Engineer: The target is a bacterial Ig-like SoxY domain-containing protein: MVPVSVSVDSPMTSTSYVKHIYVLADKNRIPIVTRVTLAPEAGRAFMGANIRLGETGDVRAIVEQSDGTLLQVKREVKVTVGGCGG

The starting binder is a nanobody: QVQLQESGGGLVQAGGSLRLSCAASGRTFSIYSMGWFRKAPGKEREFVAAINLGSGSTYYADSVKGRFAFSRDNAKNTVYLQMNSLKPEDTAVYYCVAVPYPAGKVIIFTDDDYWGQGTQVTVSS

The two are predicted to dock like this:
Amino acid sequence: MVPVSVSVDSPMTSTSYVKHIYVLADKNRIPIVTRVTLAPEAGRAFMGANIRLGETGDVRAIVEQSDGTLLQVKREVKVTVGGCGG
Amino acid sequence: QVQLQESGGGLVQAGGSLRLSCAASGRTFSIYSMGWFRKAPGKEREFVAAINLGSGSTYYADSVKGRFAFSRDNAKNTVYLQMNSLKPEDTAVYYCVAVPYPAGKVIIFTDDDYWGQGTQVTVSS
């Protein structure tokens, strides 16, 4: 399990907020790892998750904003200990 | 590699202020974003604040918004967290983190990033 945190620059107001954050691990058998649904009352556009990685690979965050626009970022996350796919 | 050293923690009465520092040293490479997290005993590590060093945009947890502020000194490779109106629930070890990957509005933090060793902040009632 690899801990990741996702932070989004958003005011989290009733008219402008993060609606969903999706975390994907591109090399997992089922890439979508988790989804968080937020409301403006959450006060912050942030999530933390422990994700399962079988091997070193890209982790993506896909952010759906309240106006329907999507933001995306990815980064490589290493699996350095005990991995089968190393 | 990059090493981060936090300082400025201590004991303070509720309503007081502290300024934390996070100085980066070691191998030179681009640092694109920095953040502050905190961990209280018995709790998971909690996001406090982040800054995109390219755009200068700052982001805060709701629990600290309006009370905490980022600033930076690029000449010293140092960022600061000004903490005002401190409350007992702000008691924690505060860690800074440096993200050596390009980031826009969305920042992914991982344990593979560069983390400091932490500085204790204790707020008495």

Analyst: Every structure and binding effect here is a model's prediction, presumably a sensible guess but not a measurement.

Engineer: Numbering sequentially along each chain, what happens with binder lysine 105 to glycine?

Analyst: Lys105 forms a backbone hydrogen bond with target Asp9 and rests against Asp9 and Leu71. The mutation is predicted to impair binding. No reliable pose emerges; glycine may remove useful packing and loosen the binder's CDR3 loop.

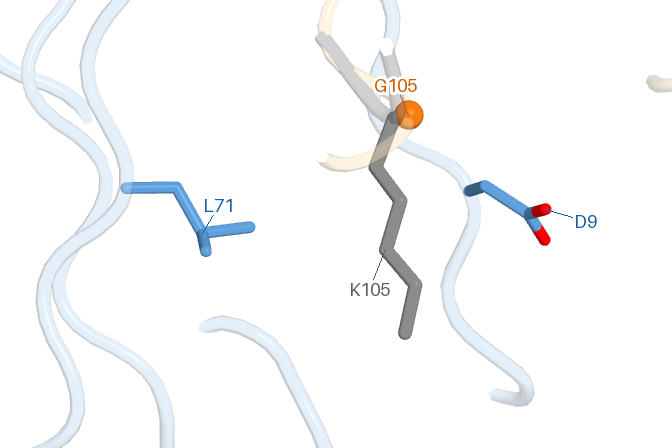
Lysine 105 to glycine, with the old side chain gray, the new residue orange, and target Asp9 and Leu71 blue. The close-ups each come from a single predicted structure, whose polar contacts are dashed; the discussion ignores those that don't recur across predictions.

Engineer: What about aspartate 112 to leucine with aspartate 113 to leucine?

Analyst: In CDR3, Asp112 hydrogen-bonds to the backbone of target Lys78, and Asp113 forms a salt bridge with target Arg75. Computed binding goes down sharply, leaving the placement uncertain. Leucine can make neither interaction, and either loss could matter.

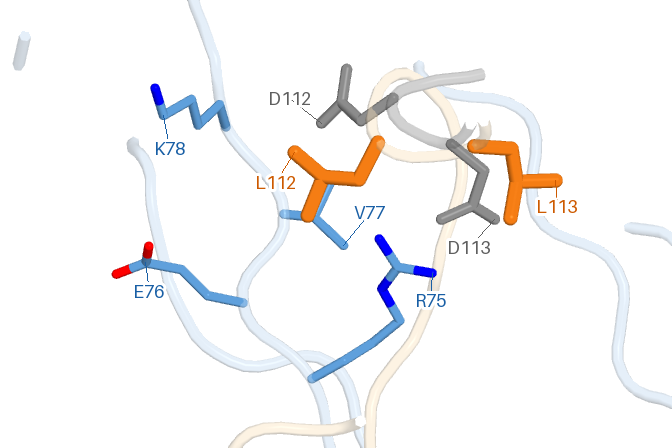
Aspartates 112 and 113 to leucine, overlaid on the parent pose near target Arg75 and Lys78.

Engineer: And serine 57 to threonine with phenylalanine 109 to glycine?

Analyst: Ser57 in CDR2 grazes target Asp9, while Phe109 in CDR3 lies against target Ser5 and pairs with its backbone. This candidate is predicted to impair binding greatly. It has no dependable pose. Glycine might destabilize the backbone pairing, though neither mutation is tested alone.

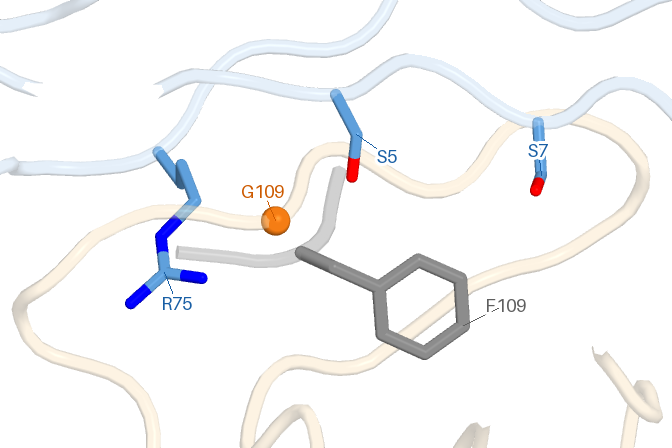
Phenylalanine 109 to glycine, with target Ser5, Ser7 and Arg75.

Engineer: How does aspartate 111 to glycine fare?

Analyst: Asp111 in CDR3 leans on target Pro3. Computed binding is essentially unchanged, and the parent sequence stays. Gly111 only brushes Pro3, suggesting that this contact contributes little.

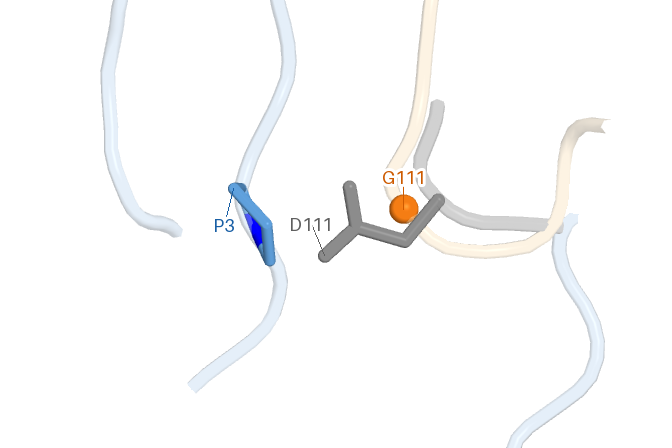
Aspartate 111 to glycine, beside target Pro3.

Engineer: What about the neighboring mutation, threonine 110 to tryptophan?

Analyst: Binder Thr110 sits against target Val4 and Arg75. Computed binding goes far down, with no convincing complex. The large indole ring probably cannot fit where threonine does.

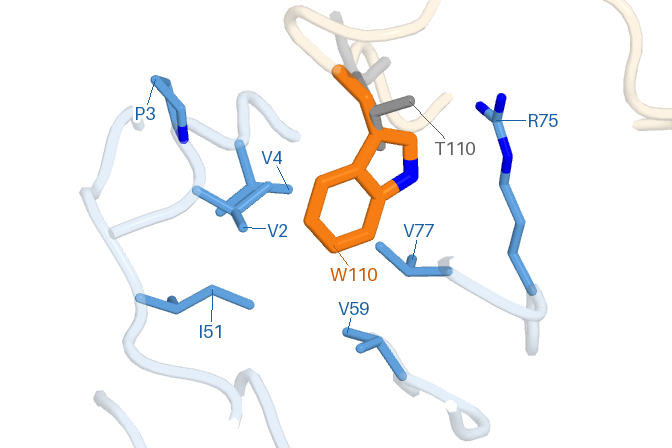
Threonine 110 to tryptophan, with target residues including Val4, Arg75 and Val77.

Engineer: Suppose a candidate combines tyrosine 101 to glutamine and phenylalanine 109 to leucine?

Analyst: These CDR3 aromatics contact target Arg75 and Ser5, respectively. The pair is predicted to impair binding severely. The new contacts are uncertain, but losing either ring could cost packing or alter the loop's shape.

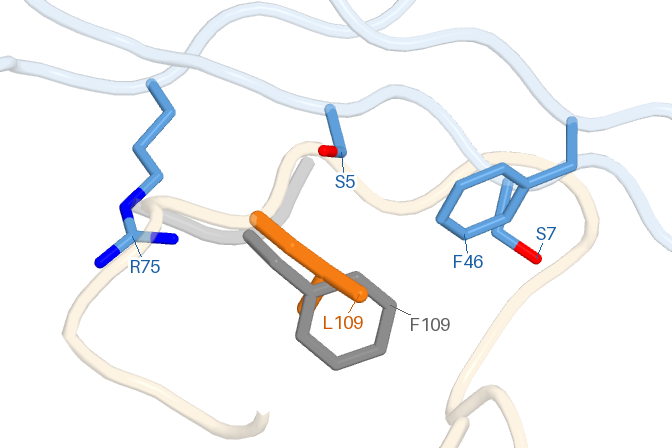
Phenylalanine 109 to leucine, with target Ser5, Ser7, Phe46 and Arg75.

Engineer: And tyrosine 101 to leucine alone?

Analyst: That replaces the binder ring lying against target Arg75. Computed binding goes down, and the pose is unresolved. A flat aromatic face may suit arginine's charged group better than branched leucine does.

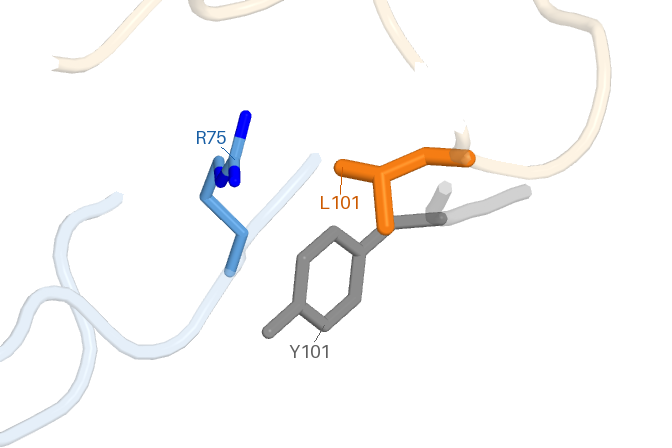
Tyrosine 101 to leucine, beside target Arg75.

Engineer: What about tyrosine 101 to glutamine with aspartate 113 to glutamine?

Analyst: Both binder residues engage target Arg75, one by packing and one by charge. The combination is predicted to impair binding, without a trustworthy pose. Glutamine is neither aromatic nor charged, so it plausibly fills neither role.

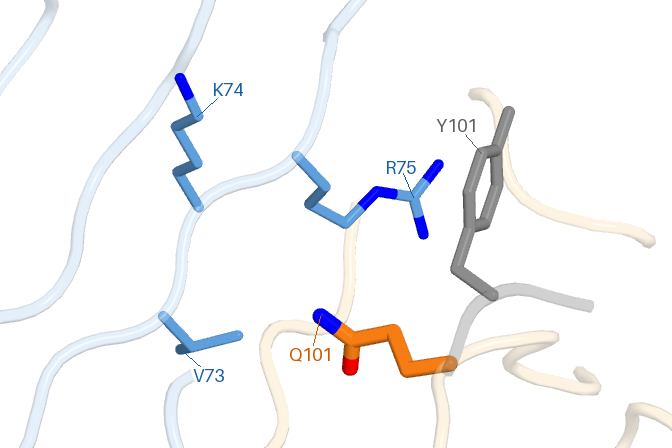
Tyrosine 101 to glutamine, with target Val73, Lys74 and Arg75.

Engineer: How about threonine 110 to glutamine with aspartate 113 to tyrosine?

Analyst: Binder Thr110 touches target Val4 and Arg75, and binder Asp113 pairs with that arginine. Computed binding goes down steeply. With no settled pose, crowding and the lost charge both remain possible causes.

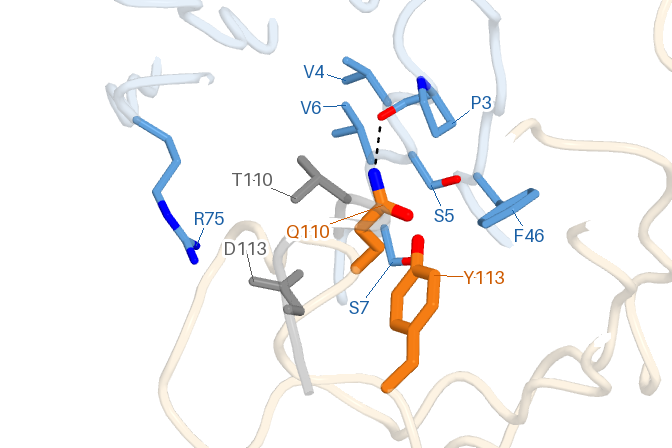
Threonine 110 to glutamine and aspartate 113 to tyrosine, with target residues including Val4 and Arg75.

Engineer: What does isoleucine 108 to glutamate do?

Analyst: Ile108 in CDR3 nestles against target Ala61, Val73 and Arg75, and its backbone hydrogen-bonds to Arg75. The mutation is predicted to impair binding heavily. No clear arrangement results. Burying a charge in this largely nonpolar patch is probably costly, even with arginine nearby.

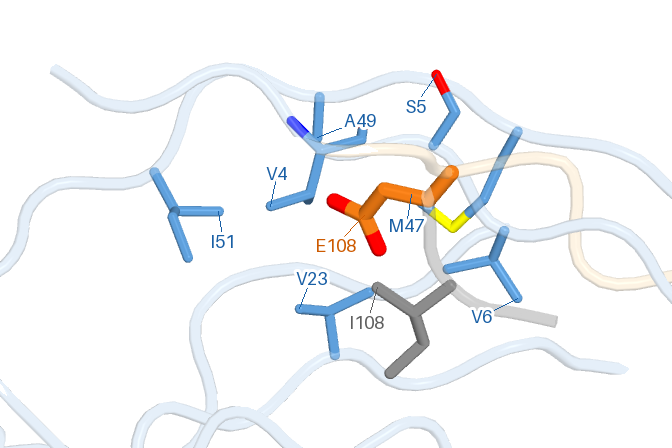
Isoleucine 108 to glutamate, overlaid on the parent pose, with target residues including Val4, Ser5 and Val6.

Engineer: And valine 99 to histidine?

Analyst: Val99 in CDR3 makes only glancing contact with target Arg75. Computed binding goes down, and the binder cannot be placed reliably. So faint a contact does not explain the loss.

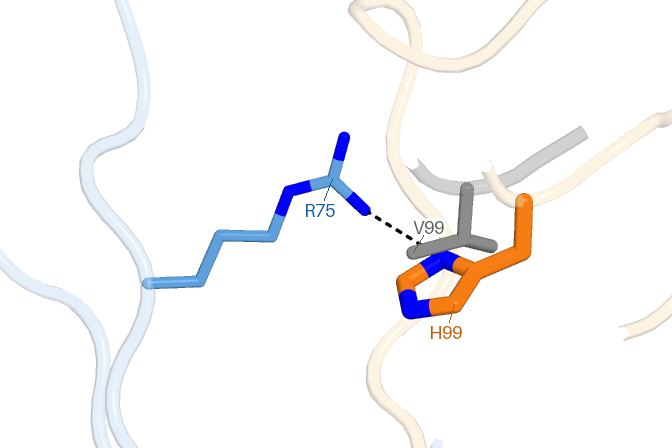
Valine 99 to histidine, beside target Arg75.

Engineer: What about valine 99 to leucine with isoleucine 107 to arginine?

Analyst: Binder Val99 skims target Arg75, and Ile107, also in CDR3, pairs backbones with target Ser7. Computed binding goes up greatly, making this candidate the parent sequence.

Arg107 keeps the backbone bond, adds packing and another hydrogen bond with Ser7, and forms a salt bridge with target Asp9. Leu99 has no consistent target contact. Binder Pro100, Tyr101 and Ile108 gain contacts with target Arg75, Val73 and Arg60, respectively, while binder Phe37, Phe47 and Lys105 lose theirs with target Ser5, Phe46 and Leu71. The new charge pair is a plausible explanation, but leucine could also help by shaping the loop.

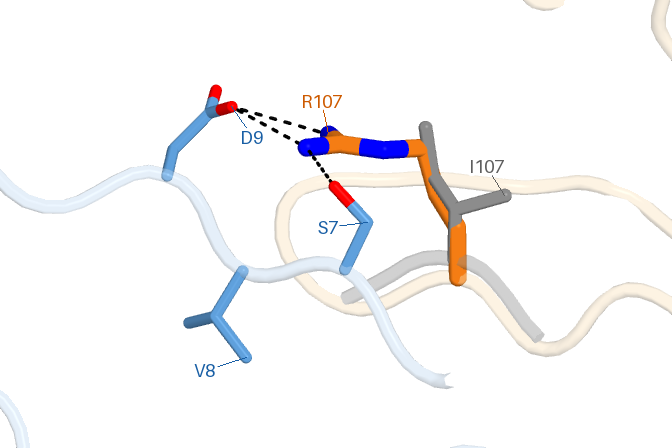
Isoleucine 107 to arginine, with target Ser7, Val8 and Asp9.

Engineer: On that parent sequence, what about isoleucine 108 to threonine with aspartate 111 to threonine?

Analyst: Binder Ile108 now contacts target Val59, Arg60, Ala61, Val73 and Arg75, while binder Asp111 hardly reaches target Pro3. The pair is predicted to impair binding strongly and yields no credible pose. Lost hydrophobic packing at 108 seems likely, although the mutations are not separated.

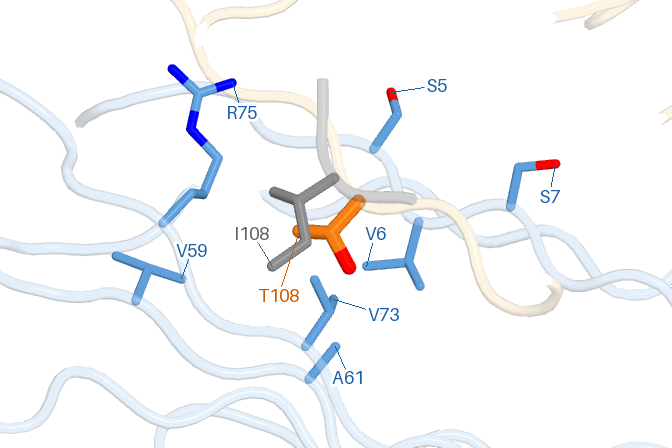
Isoleucine 108 to threonine, overlaid on the parent pose, with target residues including Val59, Ala61 and Val73.

Engineer: And aspartate 113 to glycine by itself?

Analyst: Binder Asp113 still forms its salt bridge with target Arg75. Computed binding goes down drastically, and the geometry becomes uncertain. This single mutation suggests that the charge pair matters, though glycine's flexibility may add to the damage.

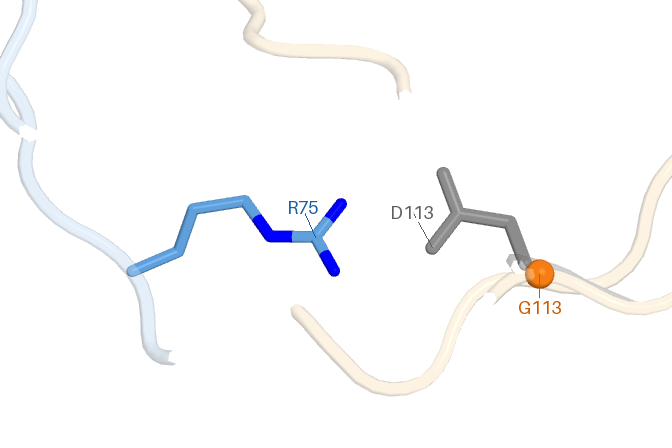
Aspartate 113 to glycine, beside target Arg75.

Engineer: What happens with isoleucine 108 to tryptophan and aspartate 111 to valine?

Analyst: Binder Ile108 occupies the patch around target Ala61 and Val73, and binder Asp111 just grazes target Pro3. This candidate is predicted to impair binding by a wide margin. Its contacts are unclear. Tryptophan may be too bulky for the patch, but valine could contribute too.

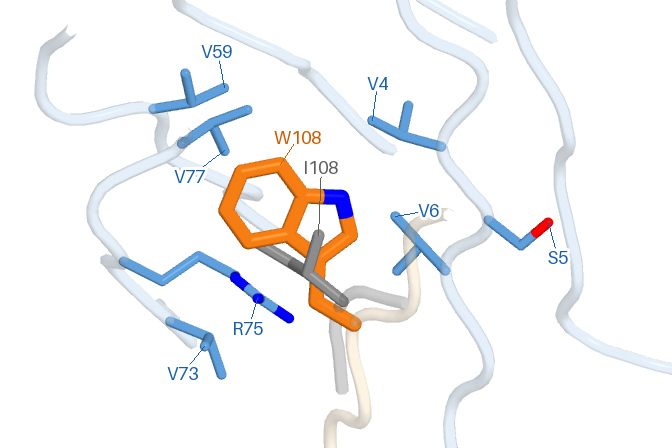
Isoleucine 108 to tryptophan, with target residues including Val59, Val73 and Arg75.

Engineer: How does tyrosine 59 to glycine fare?

Analyst: In this parent sequence, Tyr59 in CDR2 only brushes target Asp9. The mutation is predicted to improve binding and is carried forward.

Gly59 also scarcely meets Asp9. In the binder's framework, Phe37 gains packing with target Ser5 and Phe46, and Phe47 with target Phe46. Binder Pro100 and Val106 lose contact with target Arg75 and Val8, respectively, and binder Arg107 loses its extra hydrogen bond to target Ser7. Removing the ring may let the framework settle closer.

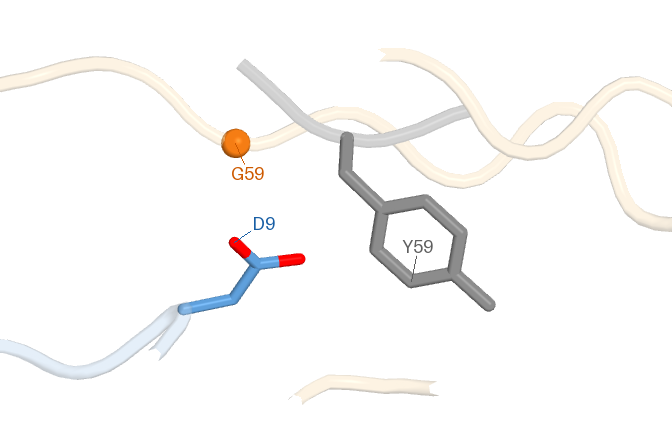
Tyrosine 59 to glycine, beside target Asp9.

Engineer: What about phenylalanine 109 to methionine with aspartate 112 to isoleucine?

Analyst: Binder Phe109 packs and pairs backbones with target Ser5, and binder Asp112 bonds to the backbone of target Lys78. Computed binding goes down sharply, with no well-defined pose. Losing the ring, the side-chain hydrogen bond or both could be responsible.

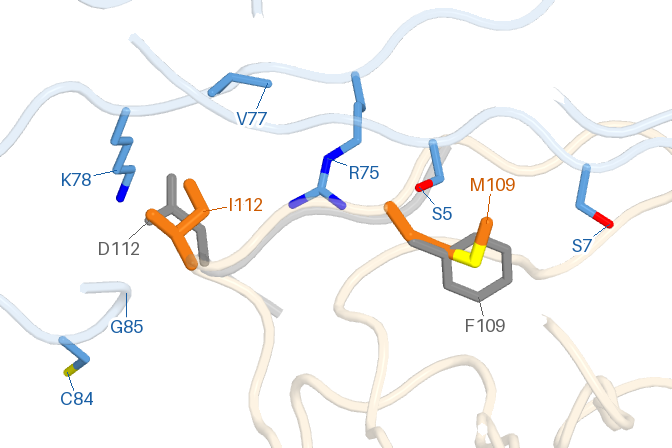
Phenylalanine 109 to methionine and aspartate 112 to isoleucine, with target residues including Ser5 and Lys78.

Engineer: Which candidate is best overall?

Analyst: The one carrying valine 99 to leucine, isoleucine 107 to arginine and tyrosine 59 to glycine. Its computed binding is far above the starting design's, with moderate confidence in the interface. Its sequence is: QVQLQESGGGLVQAGGSLRLSCAASGRTFSIYSMGWFRKAPGKEREFVAAINLGSGSTGYADSVKGRFAFSRDNAKNTVYLQMNSLKPEDTAVYYCVALPYPAGKVRIFTDDDYWGQGTQVTVSS

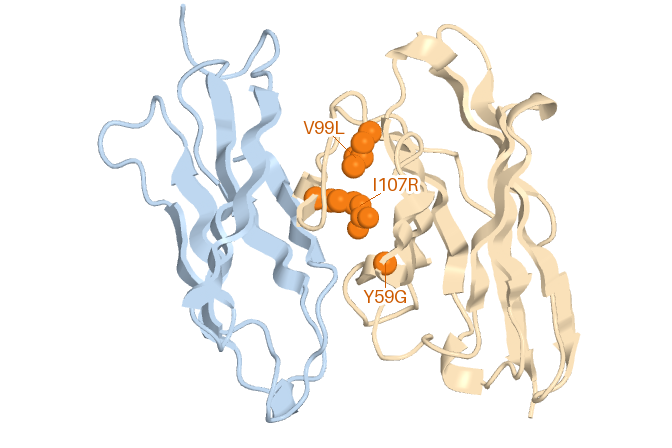
The final complex, with the target pale blue, the binder pale orange and the mutated side chains as orange spheres.

Engineer: So what does this target want from a binder?

Analyst: The predictions favor a CDR3 that runs alongside a target strand, with binder positions 105, 107 and 109 pairing backbones with target Asp9, Ser7 and Ser5. Between them, medium-sized hydrophobic side chains suit the surface: binder Val106 meets target Val63, Leu71 and Val73, and binder Ile108 covers the patch around target Val59 and Ala61.

Around target Arg75, they favor the binder's aromatic Tyr101, compact Thr110 and acidic Asp113. They also favor keeping binder Lys105 and, on evidence from paired mutations only, Phe109 and Asp112. Binder Arg107, opposite target Asp9, is favored together with Leu99. Glycine at binder position 59 appears to help the framework phenylalanines pack, while the side chain at 111 seems dispensable.

The predictions argue against glycine in the paired stretch, histidine at 99, bulk at 110, charged, polar or oversized residues at 108, and removing the negative charge at 113.